# Designing a minibinder against acylphosphatase

The target is acylphosphatase from the Parcubacteria group.

Target sequence: MKKEFRATVRGRVQLVMYRDFAARTARRLGVSGTVRNLPDGSVEIVAQGAPSALAAYLERLRRGPLLSKVEHVDAQWQEPTEALRDFEIVYA

Starting binder sequence: MKKRKFEIQIEDIETGEKYSKRVEVVRSNFLEVDVKKVAKNLEIGKKYRLLLYEIDKKGKKKFVDTDVFELESPISKYFIDLPGLKLQ

A model of the two together, with the target as the first chain:
């Protein structure tokens, strides 16, 4: 059964290839969704997938890529919205 | 290979002062930028907005993305995500 979370990632997380990291990691774990930079400097992720895949994905998001400094990840679990097939980087 | 042209703007969020630089990119998902070579007199600990535009063959700017950074000494090199490129 698919689940969904929405996460906000804070720290030094924009302009450090975080969205690329999030997308590549999601695809490898079979997680669909989106990642976008927010105007306040944080990164927002919506992720859908199997519960075990999402747990693994969230753990990776807390580490981030080498250039990042992840200070906080706030994840809220929610009912799946529209079913997503792919993982996309969203630009403004 | 295709060359893509971009304009990077750095804006002081408090004052609205802007600096810009145009760059060309070939086959990359990222653009490494040294922000101190785009903007003068950046202040450590201050937040800035980076705006990215893509420039078409006719010279028109299309807004692509915006990002925020806080300048930290000695870090001045940042990586801008570029849309629309798939690496094979």
């Amino acid at each position: 059964m698919k689940k969904e979370f929405r996460a906000t990632v804070r720290g030094r997380v924009q302009l450090v290839m975080y969205r690329d990291f999030a997308a590549r990691t999601a695809r490898r774990l079979g997680v669909s969704g989106t990642v976008r930079n927010l105007p306040d400097g944080s990164v927002e992720i919506v992720a859908q997938g199997a519960p075990s895949a999402l747990a693994a994905y969230l753990e990776r998001l807390r580490r981030g890529p080498l250039l990042s400094k992840v200070e906080h990840v706030d994840a809220q679990w929610q009912e799946p919205t529209e079913a997503l097939r792919d993982f996309e980087i969203v630009y403004a | 290979m295709k060359k893509r042209k971009f304009e990077i703007q750095i804006e002081d969020i408090e004052t609205g002062e802007k600096y810009s630089k145009r760059v060309e990119v070939v086959r990359s998902n990222f653009l490494e930028v040294d922000v101190k070579k785009v903007a003068k007199n950046l202040e450590i600990g201050k937040k800035y907005r980076l705006l990215l535009y893509e420039i078409d063959k006719k010279g028109k700017k299309k807004f692509v993305d915006t990002d925020v950074f806080e300048l930290e000494s000695p870090i001045s090199k940042y990586f801008i995500d570029l849309p629309g490129l798939k690496l094979q």

Every structure here, and every verdict on whether a swap strengthens, weakens or preserves binding, is computed rather than measured.

## 1. D81I

The starting design is our first reference, the design a mutant is made from and compared with. Its D81, on strand 6, packs against target R19 and forms a salt bridge with it. For this binder, D81I is predicted to make binding far worse, so D81 stays.

The mutant cannot be placed reliably on the target, leaving no new contacts to read. Isoleucine cannot pair with arginine's charge, which may matter in this particular design, but one swap does not show that the position always needs an acid.

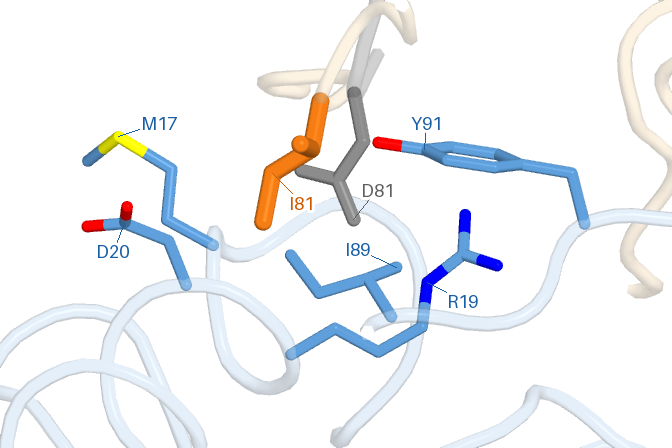
D81I laid onto the earlier design's pose, with the old side chain in gray, the new one in orange, and target M17, R19, D20, I89 and Y91 in blue. Dashes in these pictures mark polar contacts in a single prediction; some don't hold up in repeat predictions, and the text doesn't count them.

## 2. P74G

Binder P74 lies in a loop and has no lasting contact with the target. When it comes to P74G, predicted binding gets better, and this mutant becomes the reference.

Glycine makes no lasting contact either, so the contacts do not explain the gain. Proline restricts the backbone while glycine frees it, and perhaps a more flexible loop lets the neighboring strands settle against the target.

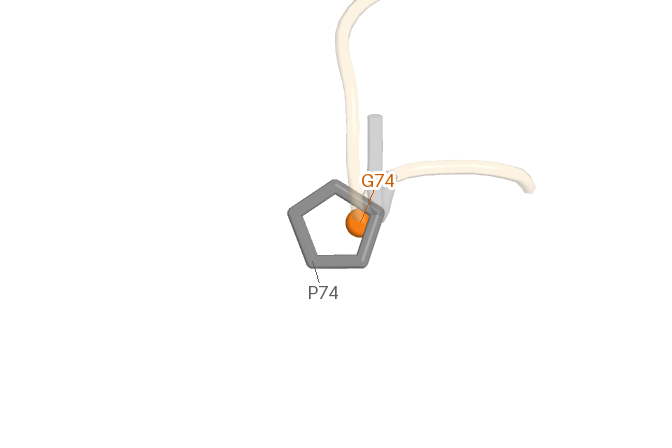
P74G, with no target residue near enough to be drawn.

## 3. L87Q

Binder L87, in the loop at the C-terminal end, does not steadily touch the target. Once evaluated, L87Q is expected to bind about as strongly as the reference, and we keep leucine.

Glutamine also finds no partner. A position outside the interface seems to accept either a hydrophobic or a polar side chain.

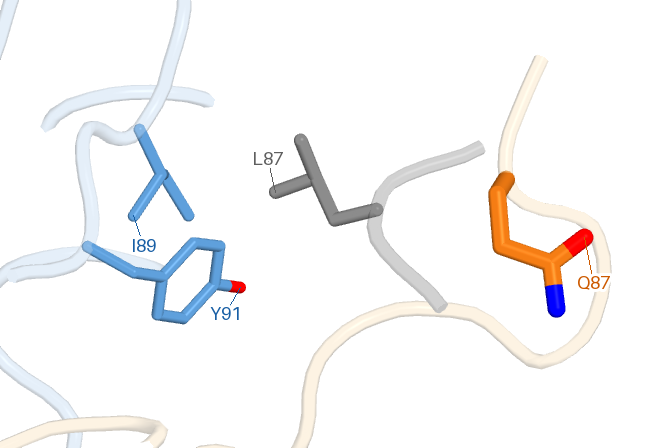
L87Q with target I89 and Y91.

## 4. Y78L

Binder Y78, on strand 6, rests against L15 in a target loop. The prediction for Y78L is that it makes the design bind worse, so tyrosine remains.

Leucine still packs against target L15, and the partner is therefore unchanged. The likely difference is in the quality of the fit: a broad aromatic ring may cover L15 better than a smaller, branched side chain does.

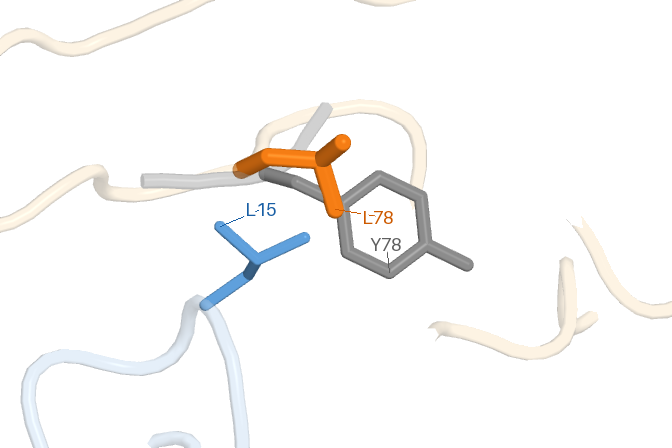
Y78L with target L15.

## 5. E72R

Binder E72 reaches from a loop to form a salt bridge with target R12. With E72R, modelled binding gets far worse, and the swap is dropped.

No dependable bound arrangement emerges for this mutant. Reversing the charge removes an attraction and would put one arginine beside another, so repulsion from target R12 is a reasonable inference.

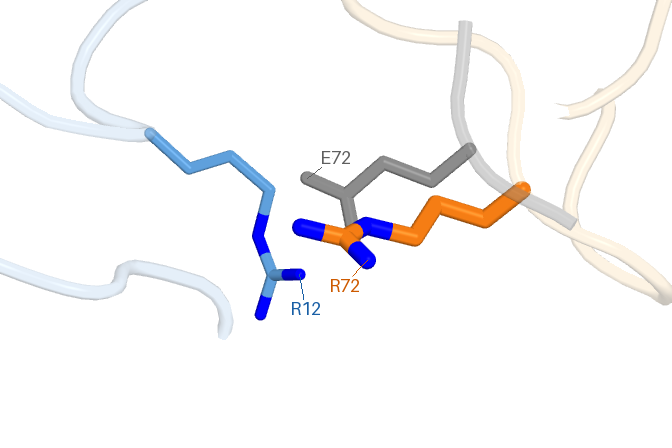
E72R with target R12.

## 6. D67S

Binder D67, on strand 5, packs against target L15, forms a salt bridge with target R19 and hydrogen-bonds to target N37. On evaluation, D67S is predicted to bind more strongly than the reference. It joins P74G in the new reference.

Serine keeps the L15 packing and the N37 hydrogen bond but gives up the salt bridge. Binder D65 and D81 already pair with target R19, so the charge at 67 may have added little while being costly to strip of water beside hydrophobic L15.

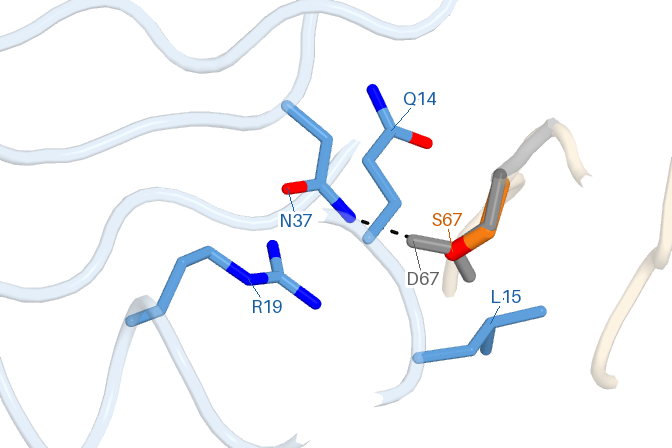
D67S with target Q14, L15, R19 and N37.

## 7. D81V

In the reference, binder D81 still packs against target R19 and pairs with its charge. D81V is computed to make no real difference to binding, and aspartate is retained.

Valine packs against target M17 and Y91 instead, which may compensate for the lost salt bridge. The acid is thus dispensable here, although the similar swap D81I fares so badly. Isoleucine's extra bulk could be responsible, but the reference has also acquired P74G/D67S, so we cannot separate side chain from background.

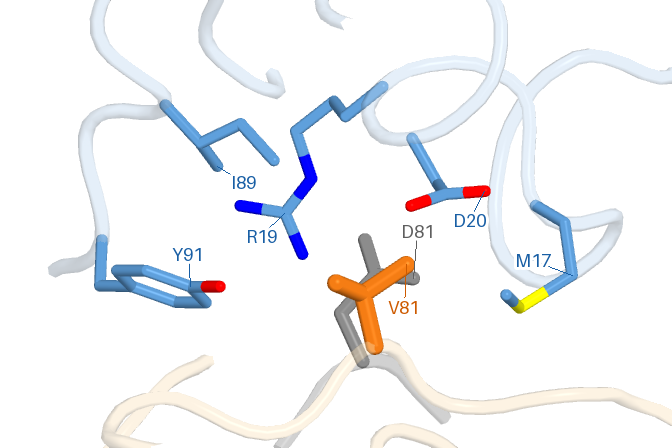
D81V with target M17, R19, D20, I89 and Y91.

## 8. S67P

Binder S67 sits against target L15 and hydrogen-bonds to target N37. As for S67P, predicted binding gets far worse, and serine stays.

Proline packs against target Q14 and L15 but lacks the bond to N37, and binder D65 loses its hydrogen bond to the backbone of target A92. Meanwhile, binder F79 gains a backbone hydrogen bond with target V16, and binder D81 gains packing on target M17 and a hydrogen bond to target Y91. These gains apparently do not compensate. Proline has neither a hydroxyl nor a backbone NH, and it probably distorts strand 5.

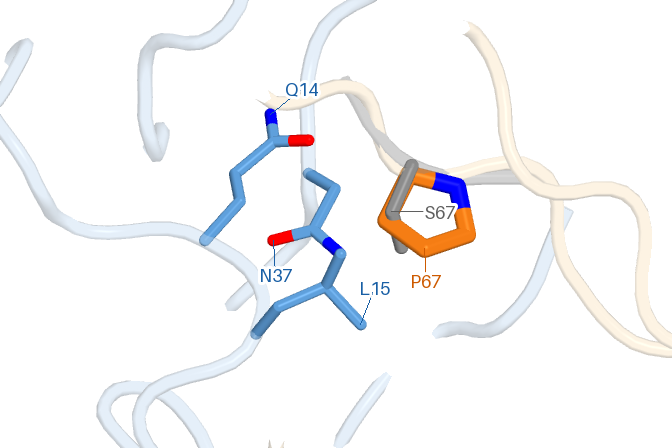
S67P with target Q14, L15 and N37.

## 9. L71A

Binder L71 belongs to strand 5 but has no persistent target contact. The evaluated L71A mutant is expected to bind about as well as the reference, which stays unchanged.

Alanine likewise stays clear of the target, while binder D81 picks up packing against target M17. The leucine's bulk appears to contribute little to the interface.

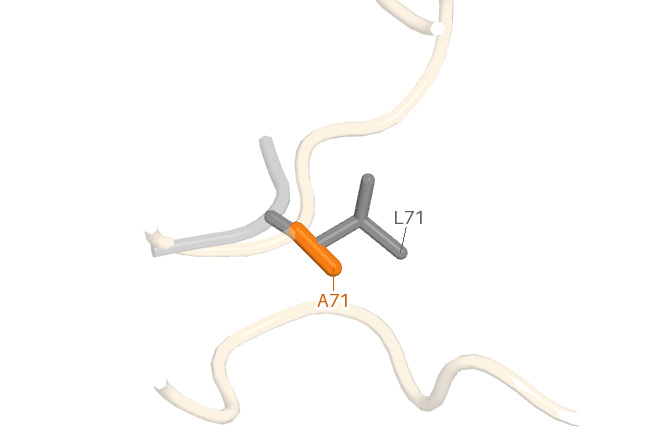
L71A, with no target residue close enough to show.

## 10. Q88E

Q88, the binder's C-terminal residue, has no regular partner on the target. In the model, Q88E leaves the design binding much as before, and it is not carried forward.

Glutamate has no partner either, though binder D81 again gains contact with target M17. An added charge presumably does little without an opposite charge to meet.

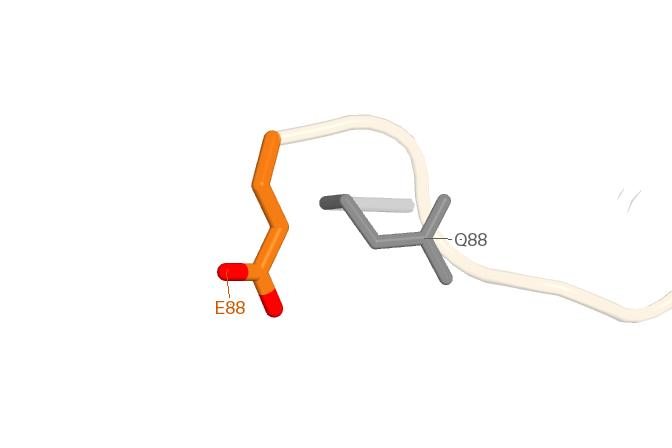
Q88E, with no target residue in drawing range.

## 11. F69S

Binder F69, on strand 5, is among the side chains gathered around target L15. When we turn to F69S, computed binding gets worse, so phenylalanine is kept.

Serine only grazes target R12, Q14 and L15, while binder S67 gains packing against Q14. As with Y78L, removing an aromatic ring probably leaves L15 less well buried.

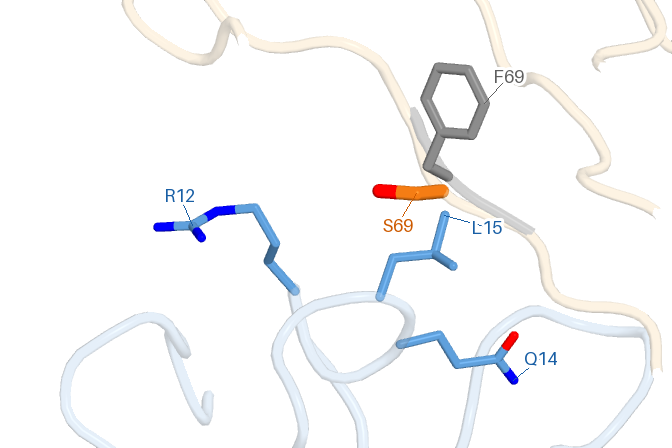
F69S with target R12, Q14 and L15.

## 12. I75Y

Binder I75, a loop residue, just brushes target R12. Evaluation of I75Y predicts binding about as strong as that of the reference, and isoleucine remains.

Tyrosine does pack against R12, so a fuller contact need not bring a gain. The benefit may be offset by the cost of holding a large side chain still on a loop.

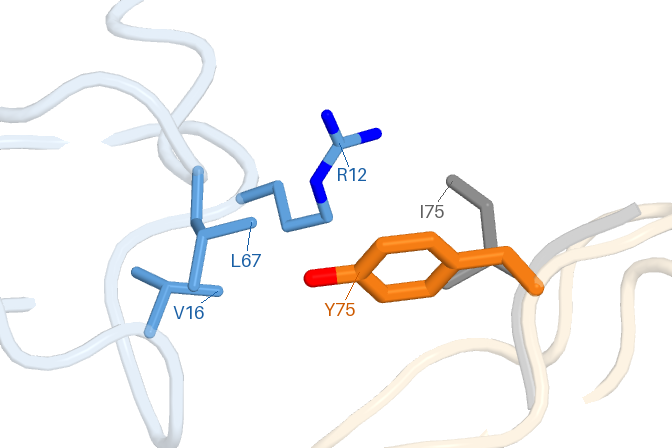
I75Y with target R12, V16 and L67.

## 13. S67T

We return to binder S67, with its packing on target L15 and its hydrogen bond to target N37. S67T is predicted to make the design bind far worse, and the reference stands.

The mutant has no trustworthy placement, so its contacts are unknown. Threonine keeps the hydroxyl and usually suits strands, but adds a methyl group on the beta carbon. Since serine and aspartate are accommodated while threonine and proline are not, the site may lack room for bulk close to the backbone.

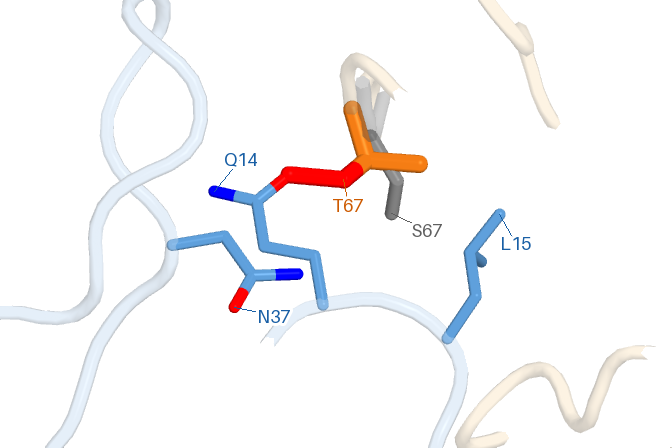
S67T with target Q14, L15 and N37.

## 14. T66F

Binder T66, on strand 5, makes only glancing contact with target N37 and A92. When evaluated, T66F is expected to bind more strongly than the reference. It is carried forward alongside P74G/D67S.

Phenylalanine packs against target N37, L38, P39 and A92, and its backbone hydrogen-bonds to N37. Binder D81 stops packing against target R19 but keeps the salt bridge. The ring likely covers a surface that threonine is too short to reach, and may steady the strand as it does so.

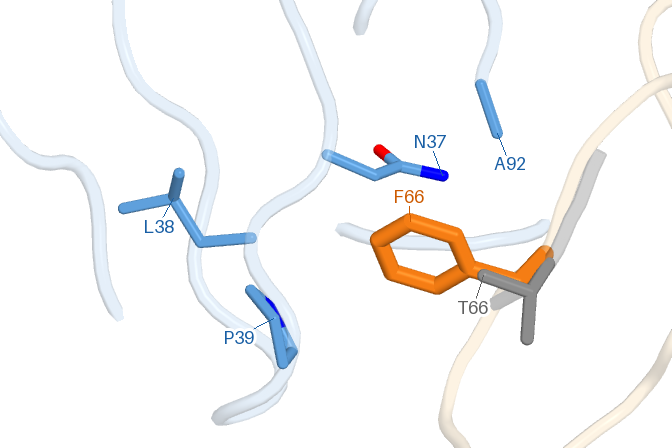
T66F with target N37, L38, P39 and A92.

## 15. F30Y

Binder F30, on strand 3, lies against target M17 and D20. With F30Y, predicted binding stays about where it is, and phenylalanine is retained.

Tyrosine packs against M17 but no longer against D20. The ring's contact with methionine, common to both residues, is plausibly the useful part, with the hydroxyl bringing no net benefit.

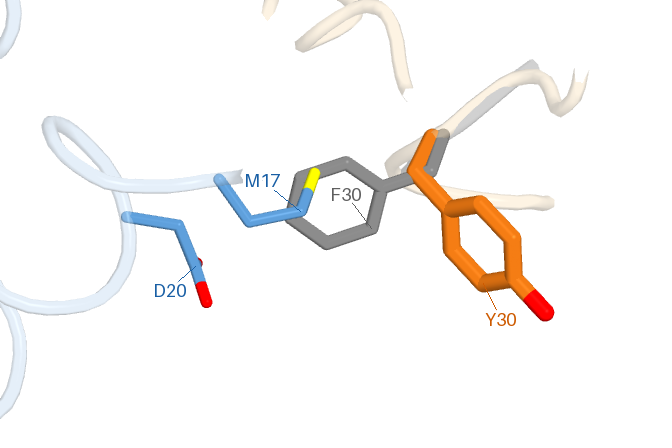
F30Y with target M17 and D20.

## 16. Q88E

Binder Q88 still has no steady target contact in the reference that now carries T66F. Here Q88E is computed to make the design bind no differently, and glutamine stays.

Glutamate again engages nothing on the target. The same result in both backgrounds suggests that this terminus lies outside the interface.

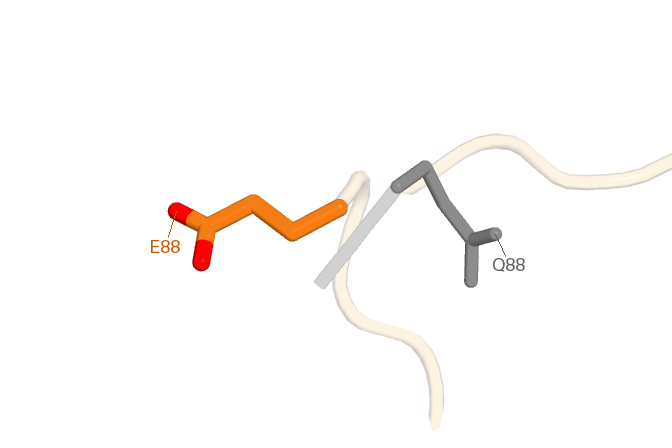
Q88E, with no target residue near enough to appear.

## What the target wants from a binder

The best design overall is T66F/D67S/P74G, which is predicted to bind far better than the start and has a confidently modelled interface.

Final binder sequence: MKKRKFEIQIEDIETGEKYSKRVEVVRSNFLEVDVKKVAKNLEIGKKYRLLLYEIDKKGKKKFVDFSVFELESGISKYFIDLPGLKLQ

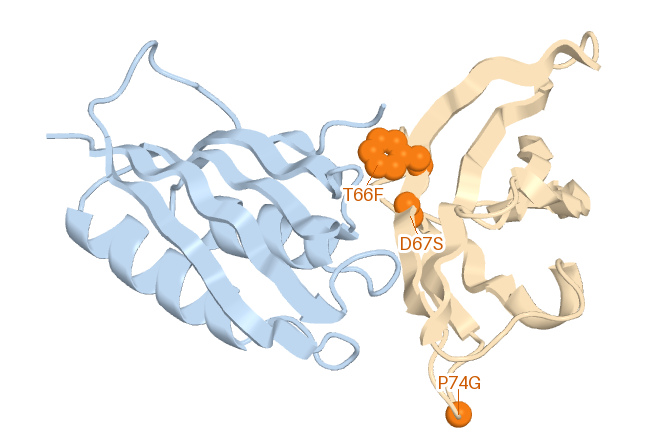
The whole final complex, with the target in pale blue, the binder in pale orange and the side chains that differ from the start as orange spheres.

The predictions favor a binder that surrounds target L15 with hydrophobic side chains, here L50, F69, Y78 and I80, with aromatic rings preferred over the replacements tried at 69 and 78. They also favor phenylalanine at binder position 66, against target N37, L38, P39 and A92, and accept phenylalanine or tyrosine at 30, against target M17. Hydrogen bonds from the backbones of binder V64, F66, V68 and F79 reach target A92, N37, Q14 and L15 respectively, so the shape of strands 5 and 6 is probably worth preserving.

Among the binder's polar positions, the predictions favor a small serine at 67 to bond with target N37, and an acid at 72 facing target R12. Target R19 pairs with binder D65, which is untested, and with binder D81, where valine is tolerated in the P74G/D67S background. In the binder's loop, glycine is preferred to proline at 74.

The predictions argue against proline or threonine at binder position 67, arginine at 72, loss of the rings at 69 and 78, and, at least in the starting design, isoleucine at 81. The swaps tried at 71, 75, 87 and 88 leave expected binding essentially unchanged.